Side chain replacements in a minibinder against a DinB superfamily protein

The target is a DinB superfamily protein from Bacillaceae, with the sequence: MTKEEIRQAHLGYLNWIDSLSKLNEEKANTPYKTGKWSPNEIIMHLAEWDRFTLVQRIPSMREGEKLEAFPNFEAFNAKAATLAHEQTFKETLSYAKQQRQKIMEQLEAITEVEWDKVFYIGDHKETIRNYFTSFVEHDYHHRVQISTE

The starting binder has the sequence: MDIKNLTADEVKRLMLLFAMFAGGKGPKSFDMDDFQDAFNNSNDPEELQKALAKMIDNYLDEDDQEIFLQ

Modelled complex:
Amino acid sequence: MTKEEIRQAHLGYLNWIDSLSKLNEEKANTPYKTGKWSPNEIIMHLAEWDRFTLVQRIPSMREGEKLEAFPNFEAFNAKAATLAHEQTFKETLSYAKQQRQKIMEQLEAITEVEWDKVFYIGDHKETIRNYFTSFVEHDYHHRVQISTE
Amino acid sequence: MDIKNLTADEVKRLMLLFAMFAGGKGPKSFDMDDFQDAFNNSNDPEELQKALAKMIDNYLDEDDQEIFLQ
């Protein structure tokens, strides 16, 4: 994806977050399907990965840098779901919007030429472009889960 | 999508998407530990393909497989 396509996808994400304010707290805390996450857990999961990206990744995404491997996925995701249970869905939506807006501000400040410079997550080559292209796809996967009503 | 012809880097992107998409709900299993170990430590595309296929088959229902494999 281009930098502009990713920016537009992030704007679409913010509009989607705003649209979810119409879910009442009971529906927002009901799994979208038996044995799956609730909308509140899904949004908190997206927001916590955004927080991780903002705090642990973006400051170190420079040419040749070696970043730490991803955290234990199961433990990270379980913690995000627990955090969703500690607040209202309205609070989760506000938090998710804030984290994504901060990411958008940070990415806007990075020139297009830097988007293709190689750094490493653990032993694997990565770029800003590929990282955020994957995360936009991740957003879309969860948007479809909630949209199936 | 046929994952058999993907490079190690391409499979790892799908493994990341899977881990973020399917994780967090359900019993913990040795399968998730083995999956993440392969993700972190392997560069063998066949090993990575097998790890991903096992997790898709065992932990995604038909609807989620359709979403994930689009």

No experiment stands behind the structures or outcomes here; all are computed predictions.

Does the D9->S variant bind the target more tightly than the starting design does? No, it is predicted to bind about as tightly. In the binder's first helix, D9 only grazes the target's H124, and serine does the same, so the negative charge seems to contribute little. The starting design remains the template, the best design so far, on which each variant is built.

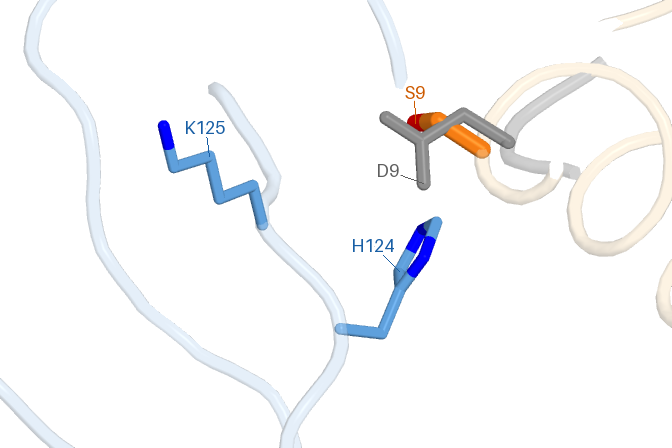
D9->S beside the target's H124 and K125, with the old side chain gray, the new one orange and target residues blue. The close-ups each come from a single predicted structure, whose polar contacts are dashed; only those that persist from model to model count as bonds in the text.

Is the interaction with the target likely to be reinforced by R13->A? No, it is likely undermined. R13 reaches from the first helix to lie against the target's N130, whereas alanine merely brushes the target's S134. The binder's L17 also loses its contact with S134. A methyl group is probably too short to span this gap, and the arginine stays.

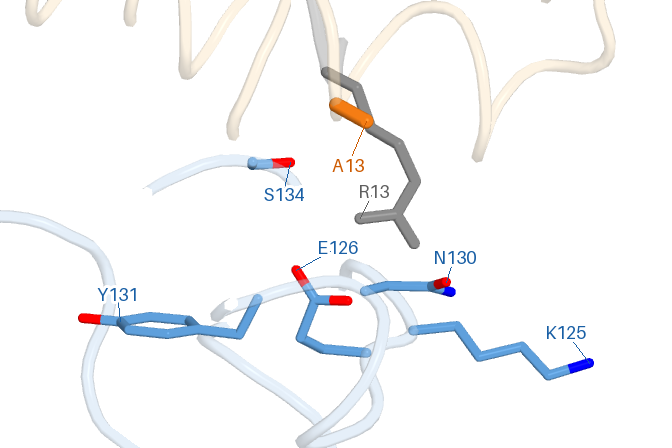
R13->A with the target's K125, E126, N130, Y131 and S134.

Does the M20->G variant enhance binding? No, it is predicted to reduce binding. M20, in the first helix, nestles against the target's W49, F135 and H138, while its backbone hydrogen bonds to H45, H138 and H142. Glycine retains only the bond to H142. Removing the side chain presumably leaves a largely aromatic pocket empty, and the template keeps M20.

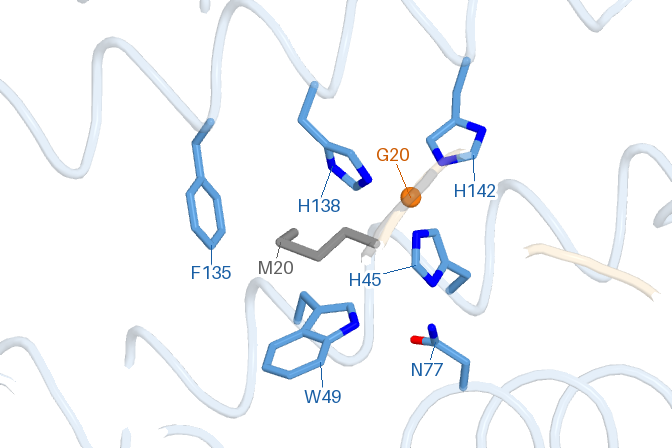
M20->G among the target's H45, W49, N77, F135, H138 and H142.

If we introduced L14->Q and A19->M, should we expect the binder to improve? Yes, improvement is expected, and this variant becomes the template. Both positions are in the first helix, where neither leucine nor glutamine at 14 touches the target steadily. Like alanine, M19 rests on the target's F73 and bonds to N77 through its backbone.

The binder's M20 now also meets F73, and its A22 gains a backbone bond to N77, although M20 loses its bond to the target's H142 and the binder's F39 leaves the target's F70. Methionine may cover the F73 ring more fully, but the credit cannot be divided between the two replacements.

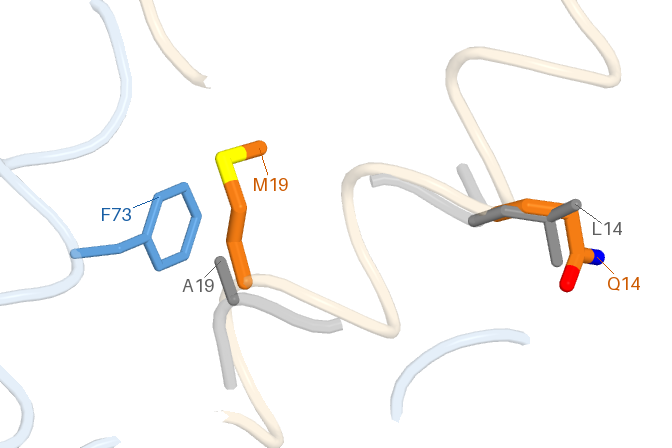
A19->M and L14->Q, shown with the target's F73.

After M32->R, how well does this binder bind? Probably less well than the template. M32, in the second helix, lies against the target's E74, and arginine keeps that contact while adding a salt bridge. The surroundings shift, however. The target's F73 trades the binder's L16 and M20 for its F18 and F35, and the binder's D33 loses a hydrogen bond to the target's N72. That rearrangement may cost more than the charge pair returns, and M32 stays.

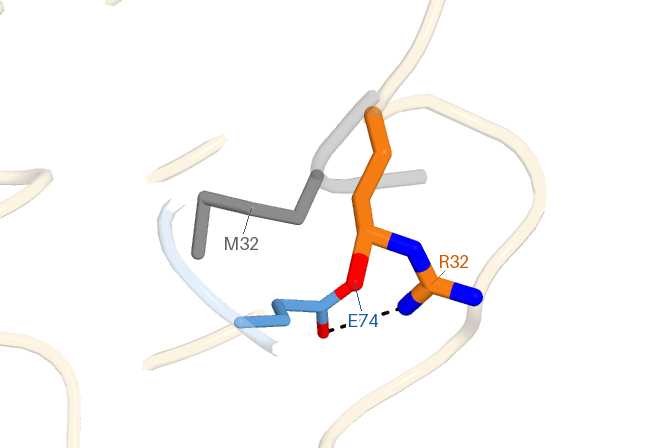
M32->R next to the target's E74.

Does the F68->S variant show enhanced affinity over the template? No, its predicted affinity is greatly diminished. F68, in the fourth helix, leans on the target's H141, while serine makes no lasting contact. The binder's F21 also slips from the target's H142 and Q145 toward H138, and the binder's D64 loses its salt bridge to the target's K36. The ring may help brace this whole end of the interface, and it is retained.

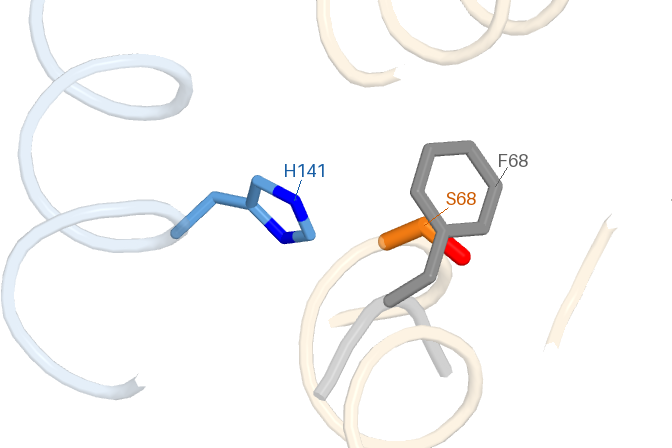
F68->S near the target's H141.

Does the L17->F variant bind the target more tightly than the template does? No, it is predicted to bind far less tightly. L17, in the first helix, fits against the target's S134, E137 and H138. Phenylalanine leaves S134 and extends to H141, while the binder's F68 loses H141 and its I67 loses the target's V144. The larger ring appears to crowd out the fourth helix, and the replacement is dropped.

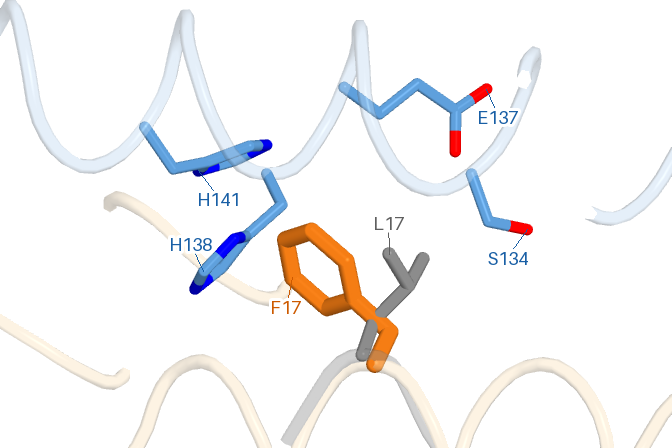
L17->F with the target's S134, E137, H138 and H141.

Is the interaction likely to be reinforced by K12->L and D61->N? No, it is likely undermined, so neither is kept. In the first helix, leucine touches the target's H124 much as K12 does. D61, in a binder loop, forms salt bridges with the target's K33 and K36, which neutral asparagine only skims. The lost charge pairing is a plausible cause, though K12->L may share the blame.

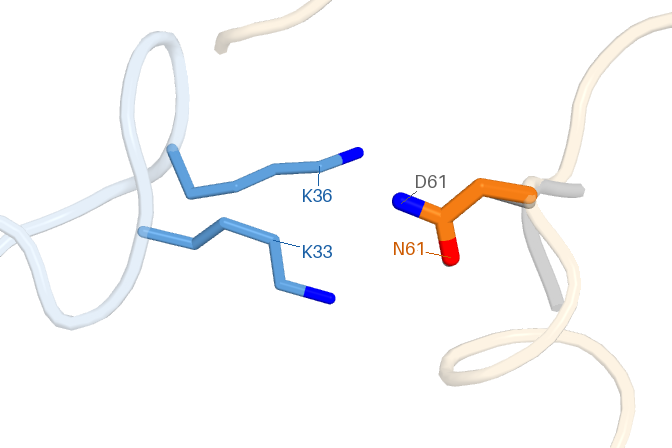
D61->N facing the target's K33 and K36.

Does the F21->L variant enhance binding? No, the prediction is reduced binding. From the first helix, F21 spreads across the target's H141, H142 and Q145. Leucine holds on to those histidines and adds H138 but no longer reaches Q145, and the binder's L17 shifts from the target's S134 toward H141. A broad, flat ring seems to suit this histidine-rich surface better, and F21 stays.

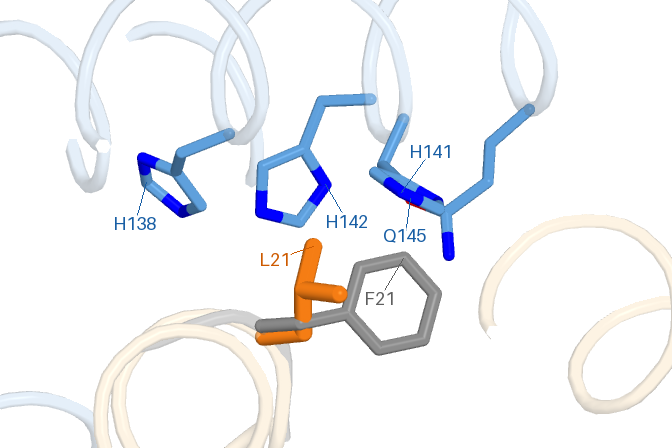
F21->L against the target's H138, H141, H142 and Q145.

If we introduced M19->Y, should we expect the binder to improve? No, expect a steep decline. Tyrosine preserves this first-helix position's contact with the target's F73 and its backbone bond to N77. Some neighboring contacts return, but the binder's M20 loses F73 and its F21 loses the target's H142. A rigid ring may fit less easily than alanine or flexible methionine, though the contacts do not account for so large a drop. M19 is retained.

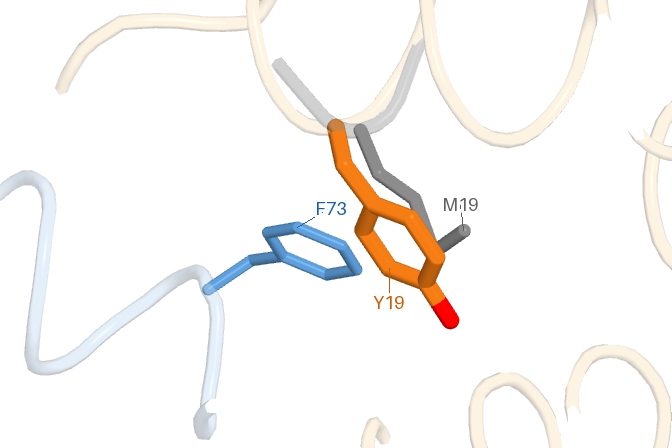
M19->Y beside the target's F73.

After R13->S, how well does this binder bind? Probably less well than before. In the current template, R13 extends from the first helix to form a salt bridge with the target's E126, rest against N130 and hydrogen bond to S134. Serine gives all of this up for a glancing contact with the target's H124. Together with the alanine variant, this suggests that the position needs reach, and perhaps positive charge, so R13 stays.

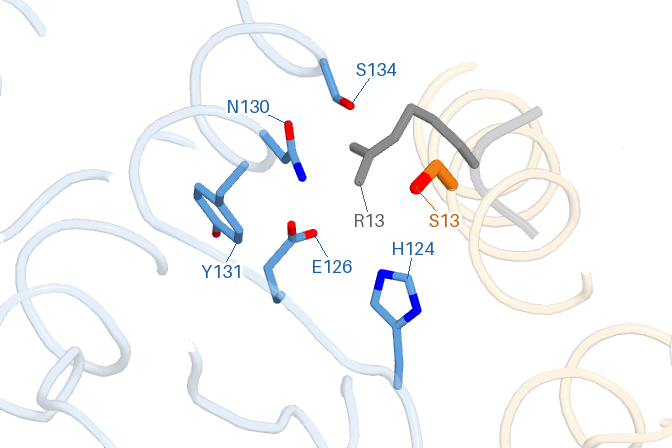
R13->S with the target's H124, E126, N130, Y131 and S134.

Does the variant combining M32->R and D64->E show enhanced affinity over the template? No, its computed affinity is much diminished, and both replacements are discarded. R32 again pairs with the target's E74 and now touches F73, which again parts from the binder's L16 and M20. In the fourth helix, E64 preserves the salt bridge to the target's K36 and adds a hydrogen bond to Y32. The decline exceeds that of M32->R alone, suggesting that the longer acid adds a cost in this pairing, although its own contacts do not show why.

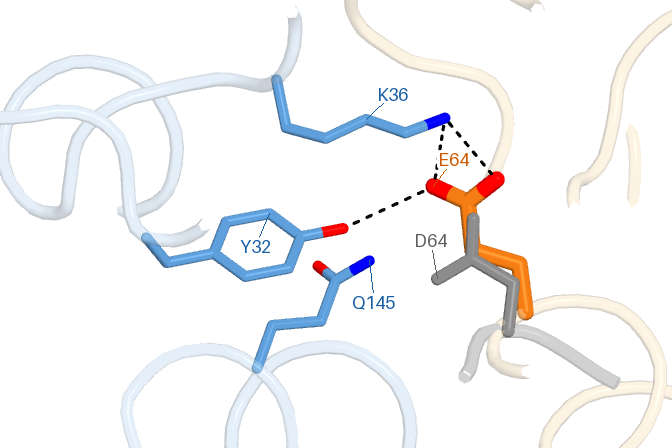
D64->E with the target's Y32, K36 and Q145.

Does the M20->A variant bind the target more tightly than the template does? No, far less tightly, according to the prediction. Alanine maintains the backbone bonds to the target's H45 and H138, but loses the one to N77 along with methionine's packing against F73, F135 and H138. The binder's F68 also comes away from the target's H141. As with glycine, the likely trouble is an unfilled pocket, and M20 remains.

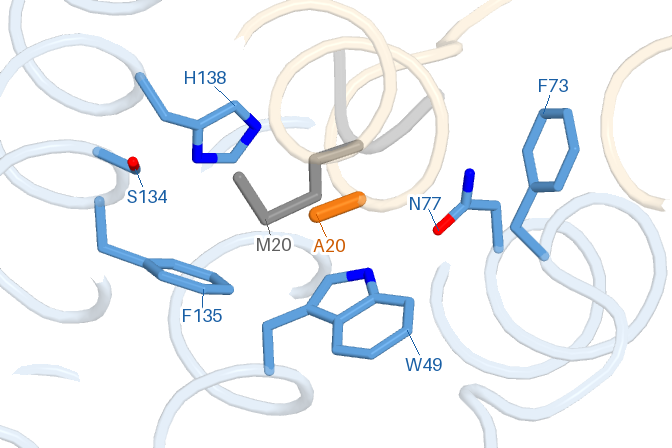
M20->A among the target's W49, F73, N77, S134, F135 and H138.

Is the interaction likely to be reinforced by N40->I and D63->E? No, it is likely weakened, and the template is unchanged. Position 40, in the second helix, has only faint contact with the target as either residue. Position 63, in the fourth helix, forms a salt bridge with the target's K33 as either acid. The binder's Q36 loses its hydrogen bond to the backbone of the target's F73, but other contacts are gained, so neither replacement clearly explains the result.

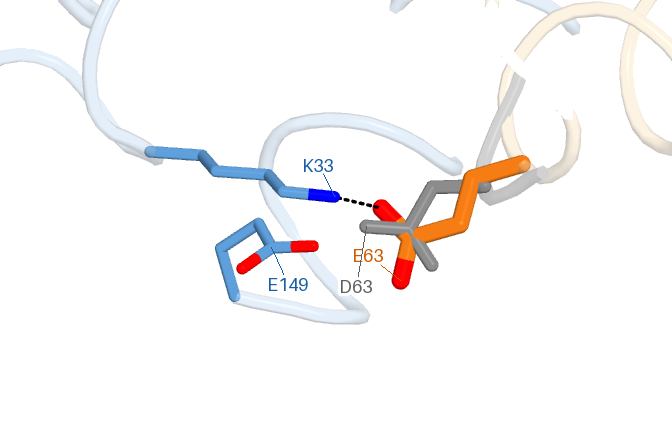
D63->E near the target's K33 and E149.

Does the L17->V variant enhance binding? Yes, it is predicted to enhance binding, and it becomes the template. Valine touches the same target residues as leucine: S134, E137 and H138. Around it, the binder's Q14 gains a hydrogen bond to E137, and its K25 and F39 meet the target's W37 and F70, respectively. The bonds from the binder's R13 to S134 and from its A22 to the target's N77 disappear. Given the phenylalanine result, space here seems limited, and a compact side chain may let the first helix settle more comfortably.

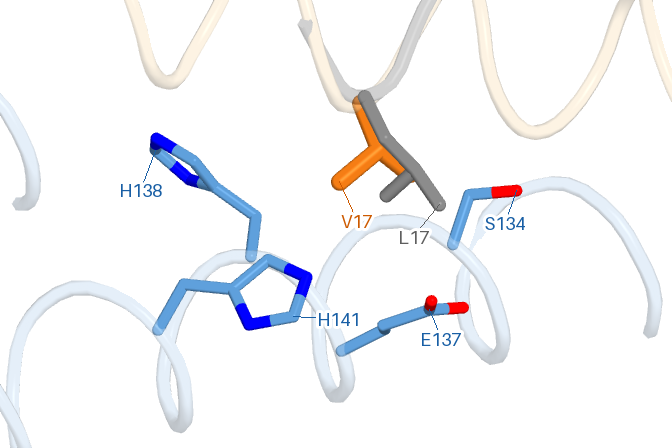
L17->V with the target's S134, E137, H138 and H141.

If we introduced M32->Q, should we expect the binder to improve? No, expect a large decline. Glutamine exchanges methionine's packing against the target's E74 for a hydrogen bond to it. Along the second helix, the binder's D33 loses its bond to the target's N72, and its Q36 loses bonds to the backbone of F70 and F73. As with arginine, a polar contact to E74 comes with disruption nearby. Nonpolar methionine may seat this helix better, and it is kept.

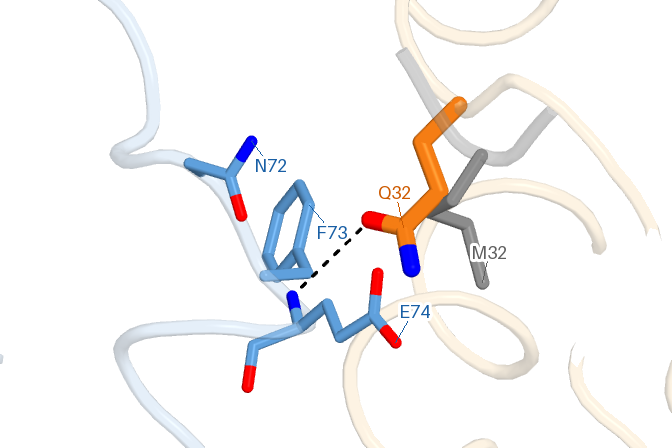
M32->Q beside the target's N72, F73 and E74.

After K25->E and N40->Y, how well does this binder bind? Probably about as well as before, so neither is adopted. K25, in a binder loop, lies along the target's K36 and W37 and forms a salt bridge with E41, whereas glutamate makes only fleeting contacts. In the second helix, Y40 reaches further than asparagine, resting on the target's A69 and H124 and bonding to the backbone of F70. Meanwhile the binder's D33 loses its bond to the target's N72, and its Q36 those to the backbone of F70 and P71. Gains and losses may cancel, but the two replacements cannot be judged separately.

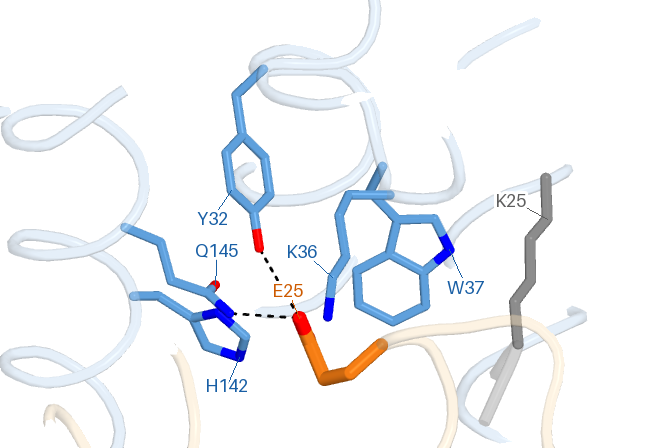
K25->E with the target's Y32, K36, W37, H142 and Q145, the old binder laid onto the new pose.

Which design is best overall? The one carrying L14->Q, L17->V and A19->M, which has a confidently modelled interface and is predicted to bind far better than the start. Its sequence is: MDIKNLTADEVKRQMLVFMMFAGGKGPKSFDMDDFQDAFNNSNDPEELQKALAKMIDNYLDEDDQEIFLQ

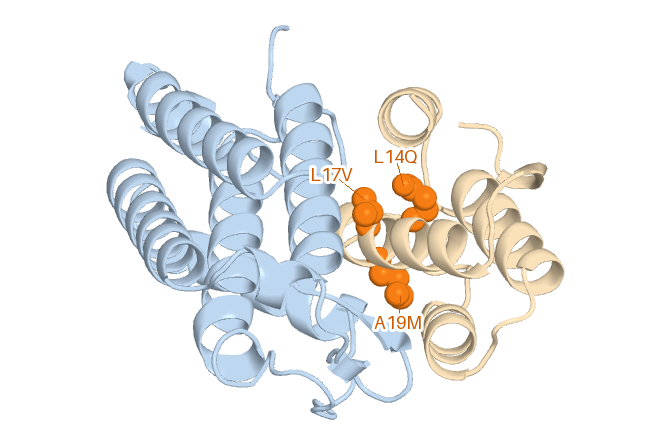
The final complex, with the target pale blue, the binder pale orange and the side chains that differ from the start as orange spheres.

What does this target want from a binder? The predictions favor a first helix with closely fitted hydrophobic side chains. Methionine at 20 fills the pocket formed by the target's W49, F73, F135 and H138, and phenylalanine at 21 covers the target's H141, H142 and Q145. Position 17 does best with compact valine. Methionine at 19, against the target's F73, is favored in combination with Q14. Position 13 prefers long, positive arginine, which pairs with the target's E137 in the final model.

Beyond that helix, the predictions favor methionine at 32 and phenylalanine at 68, even though F68 makes no steady target contact in the final model. They also support preserving the bonds from the binder's Q36 to the backbone of the target's F70, P71 and F73, and the aspartates at 61, 63 and 64 that face the target's K33 and K36, though none of these was varied alone.

The changes to avoid, on these predictions, are small residues at 13, 20 or 68, leucine at 21, aromatic rings at 17 or 19, and polar replacements at 32, even ones that offer a new salt bridge or hydrogen bond.